Engineer: What surface does this nanobody cover on its target, the DUF5659 domain-containing protein from a Thorarchaeota archaeon?

Target: MESYKTSDIVLAAYLRLSGCQIIGIEKEGRQGTFVFASVDESLIRTFGLGNATVEPVAFHGAIRQLTTSVRLVDA

Starting binder: QVQLQESGGGLVQAGGSLRLSCAASGSISSIFLAGWYRQAPGKQRELVAHSFEGIPIYYADSVKGRFTISRDNAKNTVYLQMNSLKPEDTAVYYCNADFFGGGGDEDEYWGQGTQVTVSS

A model of the two together, with the target as the first chain:
């Protein structure tokens, strides 16, 4: 299975809330890249078309937690 | 409501090992962020280790190579494996966690702490 990587924190939060599993964070300088085990391509298409929906409070929490994680990663 | 309970602390000789556990209970989804902090007498609380989704993302310089943070998803439990313990590791150890779906003003939870004492 191919992993999926993104540095777009909005997409990463959407994917995590949609049930995708994060298996790593890669950091270069201040930029973090989230590595997912696998991602259904339909989720990526839905997001890219502007059709993704999230529960707002959960989304805010996910963004905060992902941002915190990148900040804490040892390079 | 979420409750965190630390266990596994105690007295150990220098060079020894301990495994701390932090069990989460209550109406929870999954552990999103988890960390271990410690506070020695007269000192400020310091971050020891942190993980994201069970992936270690931070260790304090003083513990690198000796301490390992991990998670058991089935048990909603976070661990801190402490090897090659030194007297300077003596402190009260606290676990801290954030959970997926938590959205209140107080998004993080803390345990009551477990004492680790390392004798020479």
């Amino acid at each position: 299975m191919e992993s999926y990587k993104t540095s777009d924190i909005v997409l990463a939060a959407y994917l995590r809330l949609s049930g995708c599993q994060i298996i790593g964070i890669e950091k270069e300088g201040r930029q973090g890249t989230f590595v997912f085990a696998s991602v259904d391509e339909s989720l990526i298409r839905t997001f890219g078309l502007g059709n993704a929906t999230v529960e707002p409070v959960a989304f805010h929490g996910a963004i905060r937690q992902l941002t915190t994680s990148v900040r804490l990663v040892d390079a | 409501q979420v409750q965190l309970q630390e266990s596994g602390g105690g007295l150990v000789q220098a060079g020894g090992s301990l495994r701390l556990s932090c069990a989460a209970s209550g109406s929870i989804s999954s552990i999103f962020l988890a960390g271990w902090y410690r506070q020695a007498p007269g000192k400020q609380r310091e971050l020891v280790a942190h993980s994201f989704e069970g992936i270690p993302i931070y260790y304090a310089d003083s513990v690198k190579g000796r301490f390992t943070i991990s998670r058991d998803n089935a048990k909603n439990t976070v661990y801190l494996q402490m090897n090659s313990l030194k007297p300077e590791d003596t402190a009260v150890y606290y676990c801290n966690a954030d959970f997926f779906g938590g959205g209140g003003d107080e998004d993080e939870y803390w345990g009551q702490g477990t004492q680790v004492t390392v004798s020479s």

Analyst: It covers a helical face including target Q65, S69 and L72, plus nearby R16 and a hydrophobic stretch from I22 to I25. All structures and binding outcomes here are computed, not measured. Numbering is sequential along each chain, with no antibody scheme. Each step mutates the template, the best binder so far.

Engineer: Binder I55, in CDR2, rests against target I22, I23 and G24. Is predicted binding enhanced by I55T?

Analyst: No, diminished, so the template stays. The variant cannot be placed reliably, but a smaller, polar side chain plausibly suits this hydrophobic stretch poorly.

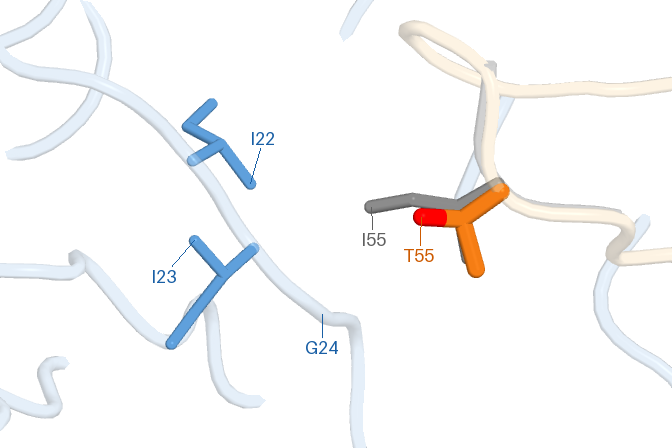
I55T, overlaid on the earlier pose, with the old side chain gray, the new one orange and target I22, I23 and G24 blue. In every panel, a dashed line is a polar contact in that particular model; only those that persist from model to model count as bonds in the text.

Engineer: F32, in CDR1, lies against target R16 and Q65. How does F32P alter the interaction?

Analyst: It is predicted to be greatly enhanced, and this becomes the template. P32 keeps target Q65, while binder F52 gains target R16 and Q65. Proline may steady the loop and leave room for F52.

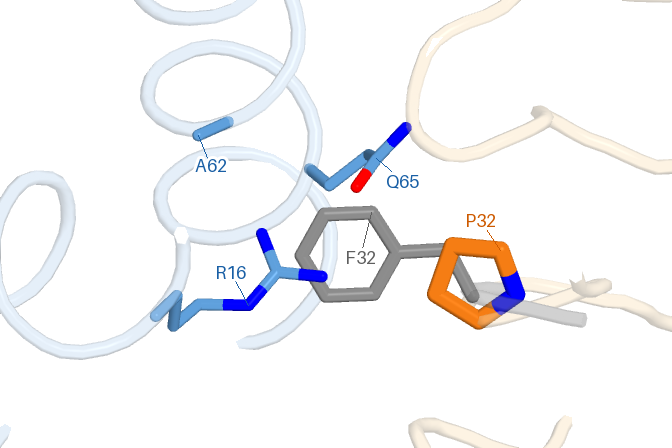
F32P beside target R16, A62 and Q65.

Engineer: In CDR3, F99 has a backbone hydrogen bond to target Q65, and G103 grazes target V57. Would weaker binding be expected from F99T with G103V?

Analyst: Yes, weaker binding is predicted, and neither is kept. V103 settles against target V57, but T99 has no stable contact and binder D98 loses target Q65. Those losses may outweigh the gain.

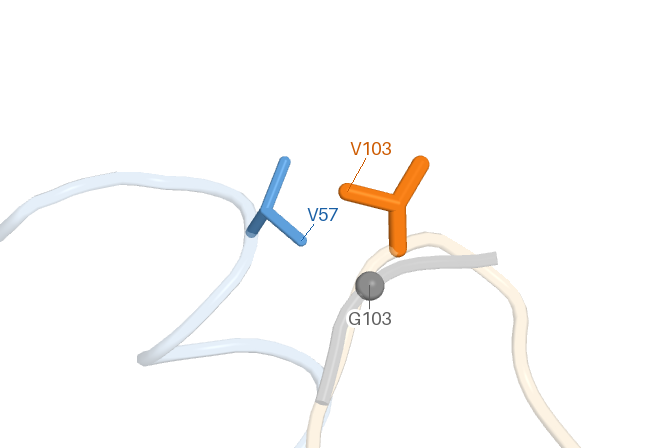
G103V beside target V57.

Engineer: E53 forms a salt bridge with target R16. D98 forms one with target R64 and hydrogen-bonds to target Q65. Is predicted binding enhanced by E53D with D98G?

Analyst: Yes, enhanced, and both enter the template. D53 keeps its bridge, G98 has no lasting contact, and the binder shifts, bringing its L47 onto target L72 and its H50 into a hydrogen bond with target S69. The new seating may explain the gain, though neither mutation can be credited alone.

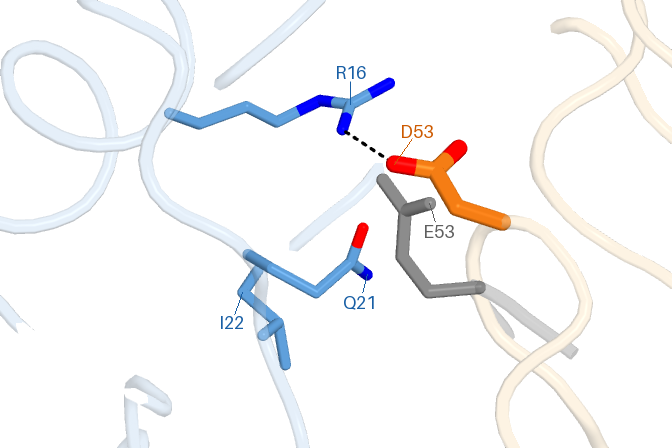
E53D with target R16, Q21 and I22.

Engineer: P32 touches target Q65, and L33 touches target T68. How do P32F and L33I alter the interaction?

Analyst: The modelled interaction is greatly diminished, so both are dropped. F32 reaches target R16 and Q65, and I33 meets target Q65 and T68. These added contacts don't explain the loss, though it agrees with the earlier preference for proline.

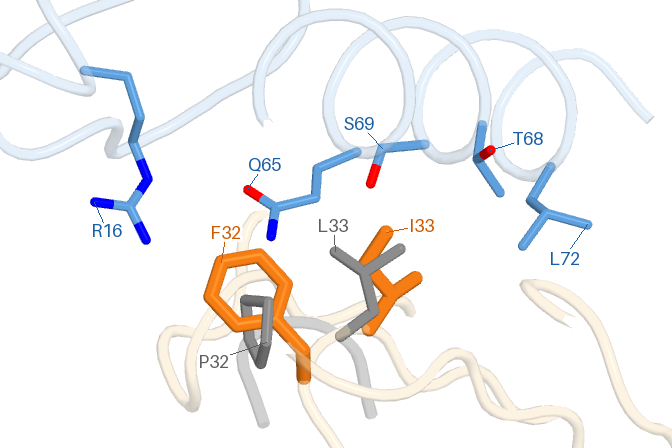
P32F and L33I with target R16, Q65 and T68.

Engineer: F99 now lacks a stable contact, while G101 has a backbone hydrogen bond to target R64. Would weaker binding be expected from F99L with G101L?

Analyst: No, better binding is predicted, and the template takes both. L99 makes a backbone hydrogen bond to target Q65, which binder F100 now also leans on. L101 only brushes target V57, A58 and G61. The loop may fit the helix better.

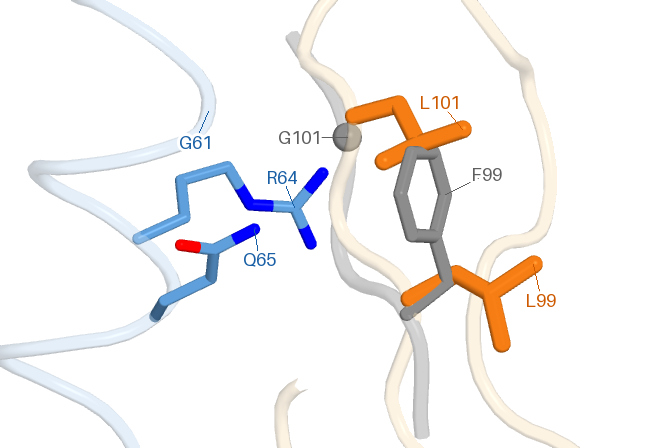
F99L and G101L with target G61, R64 and Q65.

Engineer: D105, in CDR3, has no consistent partner on the target. Is predicted binding enhanced by D105E?

Analyst: No, essentially unaltered, and the template stands. E105 finds no partner either, so lengthening the acid probably matters little.

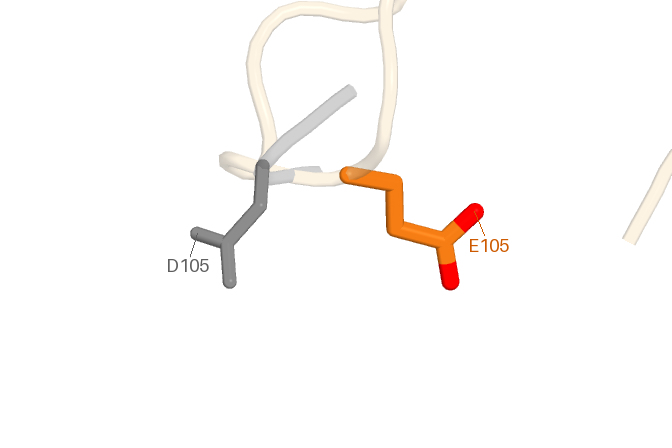
D105E, with no target residue close enough to draw.

Engineer: F100 lies against target R64, Q65 and T68, with a backbone hydrogen bond to Q65. G102 has one to target H60. How do F100L and G102P alter the interaction?

Analyst: It is predicted to be diminished, and neither is kept. The binder shifts. L100 touches the same residues, its backbone bond moving to target R64, while P102 loses target H60. Either the missing ring or proline's restricted backbone could be responsible.

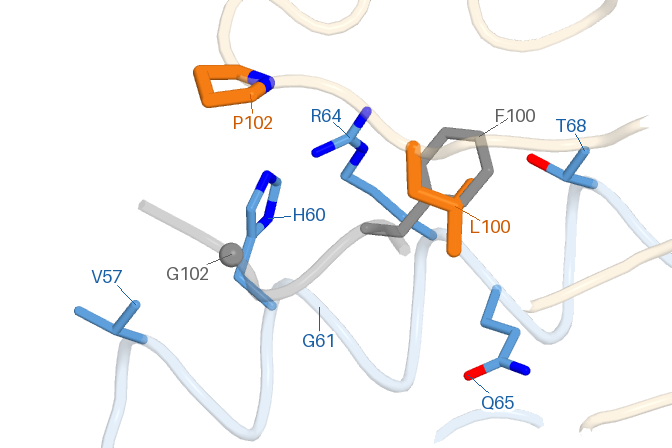
F100L and G102P with target H60, R64, Q65 and T68.

Engineer: L101 skims target V57, A58 and G61, and G102 bonds to target H60. Would weaker binding be expected from L101N with G102F?

Analyst: Yes, much weaker binding is predicted, so the template stays. N101 has no stable contact, F102 trades target H60 for V57, and binder L99 loses its bond to target Q65. Replacing glycine with a bulky ring may distort the loop.

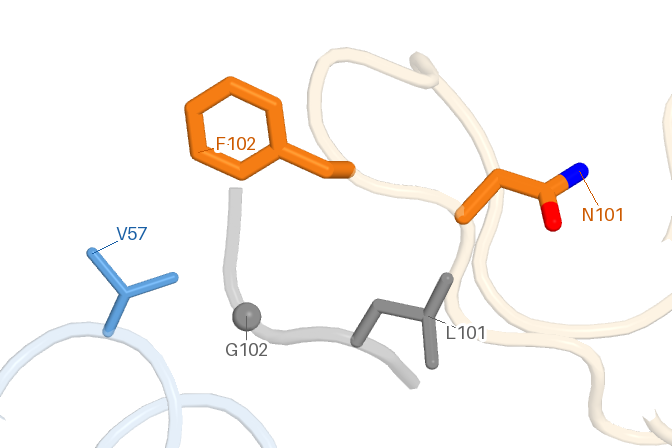
L101N and G102F near target V57, with the old binder overlaid on the new pose.

Engineer: Y58, in CDR2, rests on target V73, and L101 still skims the helix. Is predicted binding enhanced by Y58N with L101S?

Analyst: Yes, enhanced, and both join the template. N58 keeps target V73 and hydrogen-bonds to the backbone of target L72, while S101 brushes the same residues as leucine. Binder F52 also regains target I25. The new bond is a plausible cause, but the pair isn't separated.

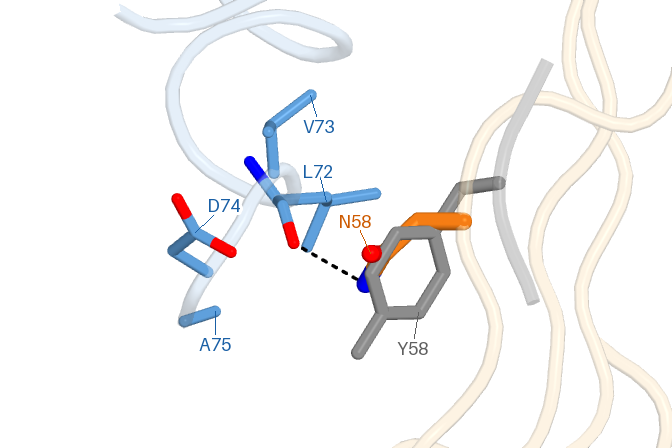
Y58N with target L72, V73 and D74.

Engineer: N58 holds target L72 and V73, while G102 now only grazes target V57, H60 and G61. How do N58F and G102E alter the interaction?

Analyst: The computed interaction is greatly diminished, and both are discarded. The binder moves, F58 scarcely reaches target V73, and E102 finds no steady partner. Phenylalanine cannot supply asparagine's side-chain hydrogen bond, and losing glycine may add to the cost.

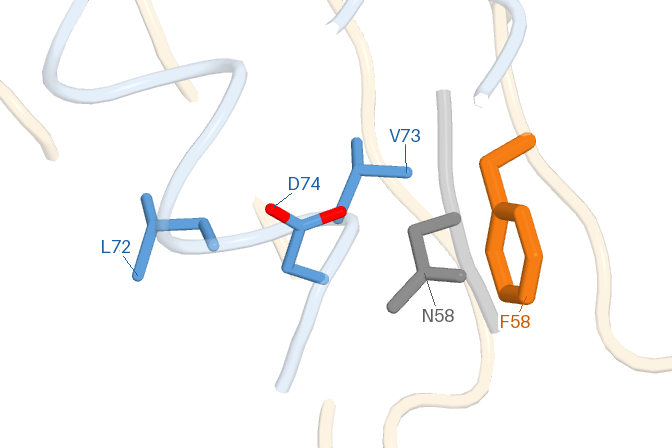
N58F with target L72, V73 and D74.

Engineer: I55 sits against target I23. Would weaker binding be expected from I55V?

Analyst: Yes, weaker binding is predicted, so isoleucine stays. V55 still touches target I23. Since nonpolar valine and polar threonine both fall short, isoleucine's extra carbon probably improves the fit.

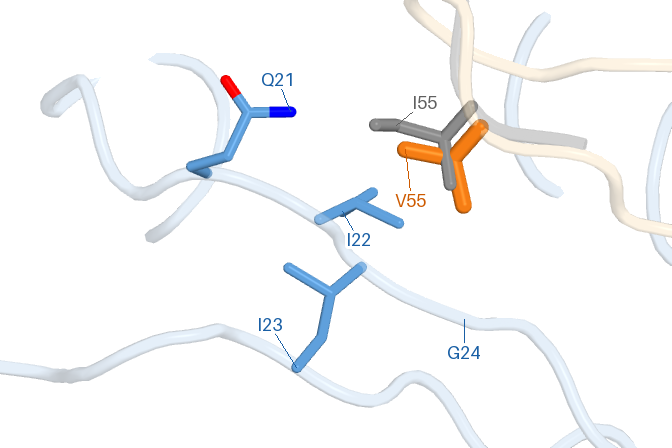
I55V with target Q21, I22, I23 and G24.

Engineer: With I55 on target I23 and F100 on target R64, Q65 and T68, is predicted binding enhanced by combining I55V and F100L?

Analyst: No, greatly diminished, and the template holds. No reliable binding arrangement emerges, so new contacts can't be assigned. Trimming two separate anchors may loosen the whole interface.

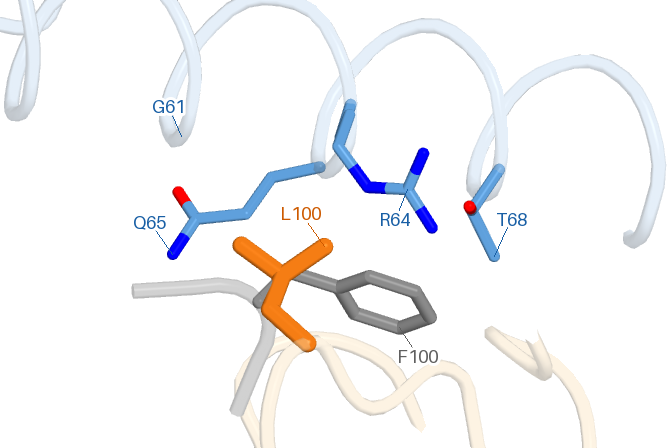
F100L with target G61, R64, Q65 and T68.

Engineer: How does F100L alone alter the interaction, given that ring's place against target R64, Q65 and T68?

Analyst: It is predicted to be greatly diminished, so phenylalanine stays. L100 touches only target Q65, without the backbone bond. The broad ring seems to span the helix better, although leucine's cost may depend on context, given the milder loss alongside G102P on an earlier template.

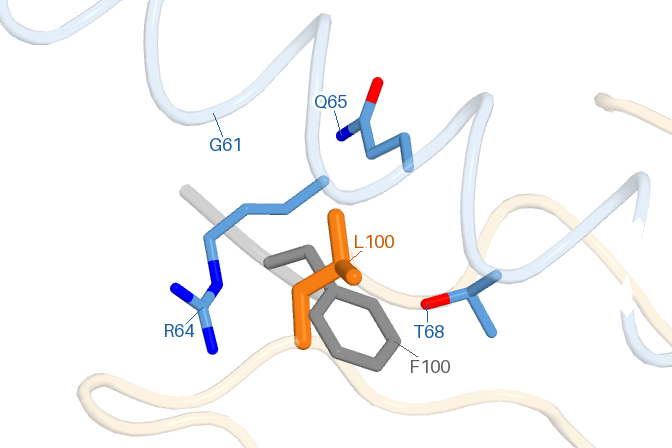
F100L beside target G61, R64, Q65 and T68.

Engineer: I55 contacts target I23, and G102 lightly meets target V57, H60 and G61. Would weaker binding be expected from I55V with G102P?

Analyst: Yes, much weaker binding is predicted, and neither is kept. V55 retains target I23 and P102 grazes target V57, but binder L99 and F100 lose their backbone bonds to target Q65. The loss exceeds that of I55V alone, suggesting proline disturbs CDR3.

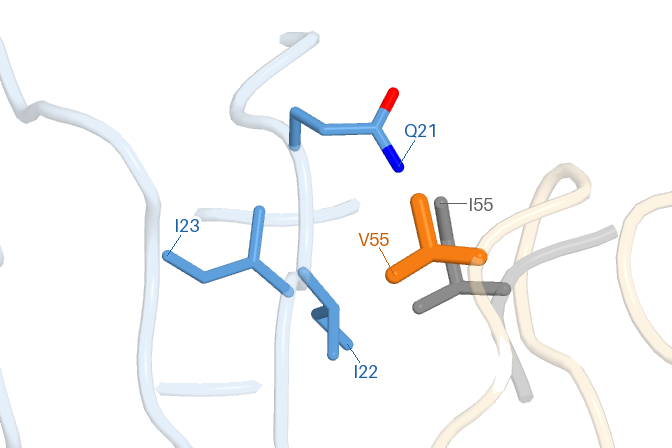
I55V with target Q21, I22 and I23.

Engineer: F52 nestles among target R16, I22, I25, Q65, L66 and S69, with I55 on target I23. Is predicted binding enhanced by F52V with I55V?

Analyst: No, greatly diminished, leaving the template unchanged. V52 reaches only target I22, while V55 meets target Q21 and I23. Valine is probably too small to fill the ring's space between helix and strand.

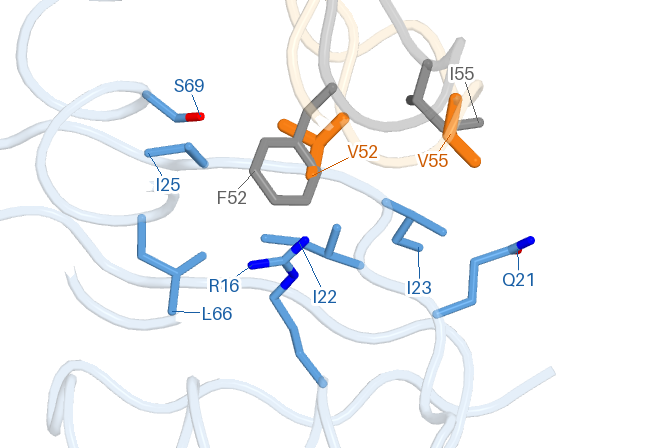
F52V and I55V with target R16, I22, I23, I25, L66 and S69.

Engineer: F52 fills that pocket, and G102 brushes target V57, H60 and G61. How do F52V and G102P alter the interaction?

Analyst: The modelled interaction is greatly diminished, and both are dropped. V52 keeps only target I22, P102 rests on target V57, and the binder shifts, pulling its N58 off target L72 and V73. An underfilled pocket and a stiffened loop may both contribute.

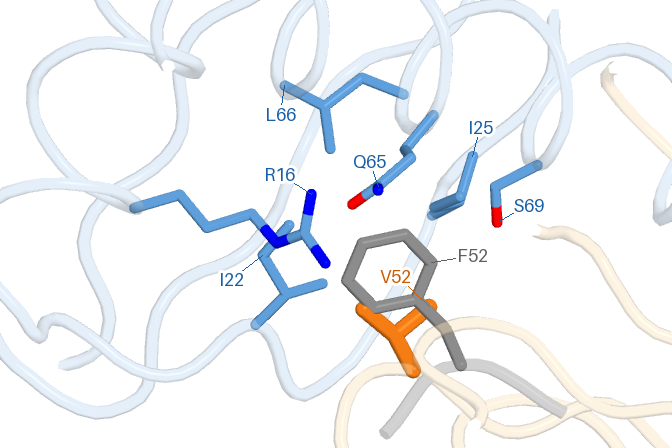
F52V with target R16, I22, I25, Q65, L66 and S69.

Engineer: P32 touches target Q65, and F100 spans target R64, Q65 and T68. Would weaker binding be expected from P32F with F100L?

Analyst: Yes, much weaker binding is predicted, so the template stays. In a shifted pose, F32 meets target Q65 and T68, while L100 hardly reaches Q65. F100L alone is already very costly, so the share of P32F is unclear.

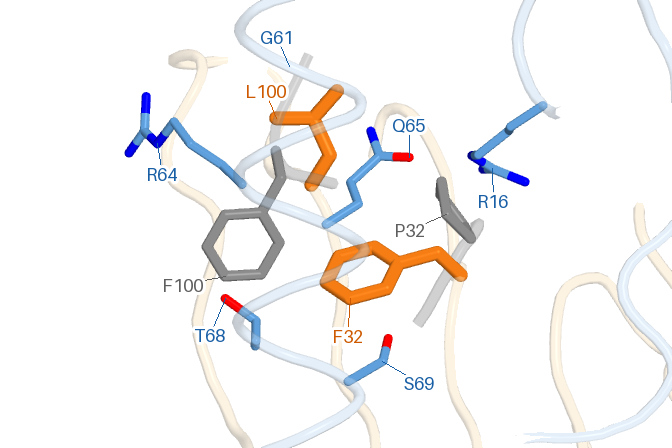
P32F and F100L with target R16, R64, Q65 and T68.

Engineer: Which design is best overall?

Analyst: The one carrying F32P, E53D, Y58N, D98G, F99L and G101S. It is predicted to bind far better than the start, with a confidently modelled interface.

Its sequence: QVQLQESGGGLVQAGGSLRLSCAASGSISSIPLAGWYRQAPGKQRELVAHSFDGIPINYADSVKGRFTISRDNAKNTVYLQMNSLKPEDTAVYYCNAGLFSGGGDEDEYWGQGTQVTVSS

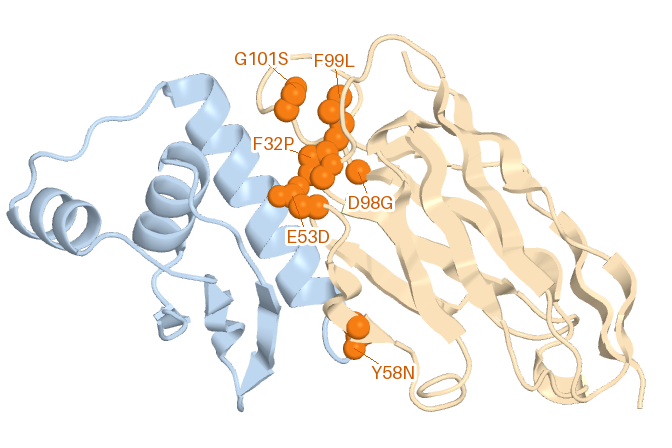
The whole complex, with the target pale blue, the binder pale orange and side chains that differ from the start as orange spheres.

Engineer: What does this target want from a binder?

Analyst: The predictions favor two aromatic anchors: binder F52 between helix and strand, and binder F100 across target R64, Q65 and T68. They also favor proline at binder position 32 against target Q65, and isoleucine at 55 against target I23. Binder L33, L47 and I57 add nonpolar contact.

Around these, the favored design matches polar groups. Binder D53 and D107 pair with target R16 and R64 respectively, binder H50 bonds to target S69, and binder N58 to the backbone of target L72. Binder L99 and F100 make backbone bonds to target Q65.

The predictions argue against shrinking binder residues 55 or 100, and against phenylalanine at 32. Shrinking F52 or replacing G102 also looks unfavorable, though that evidence comes only from paired mutations.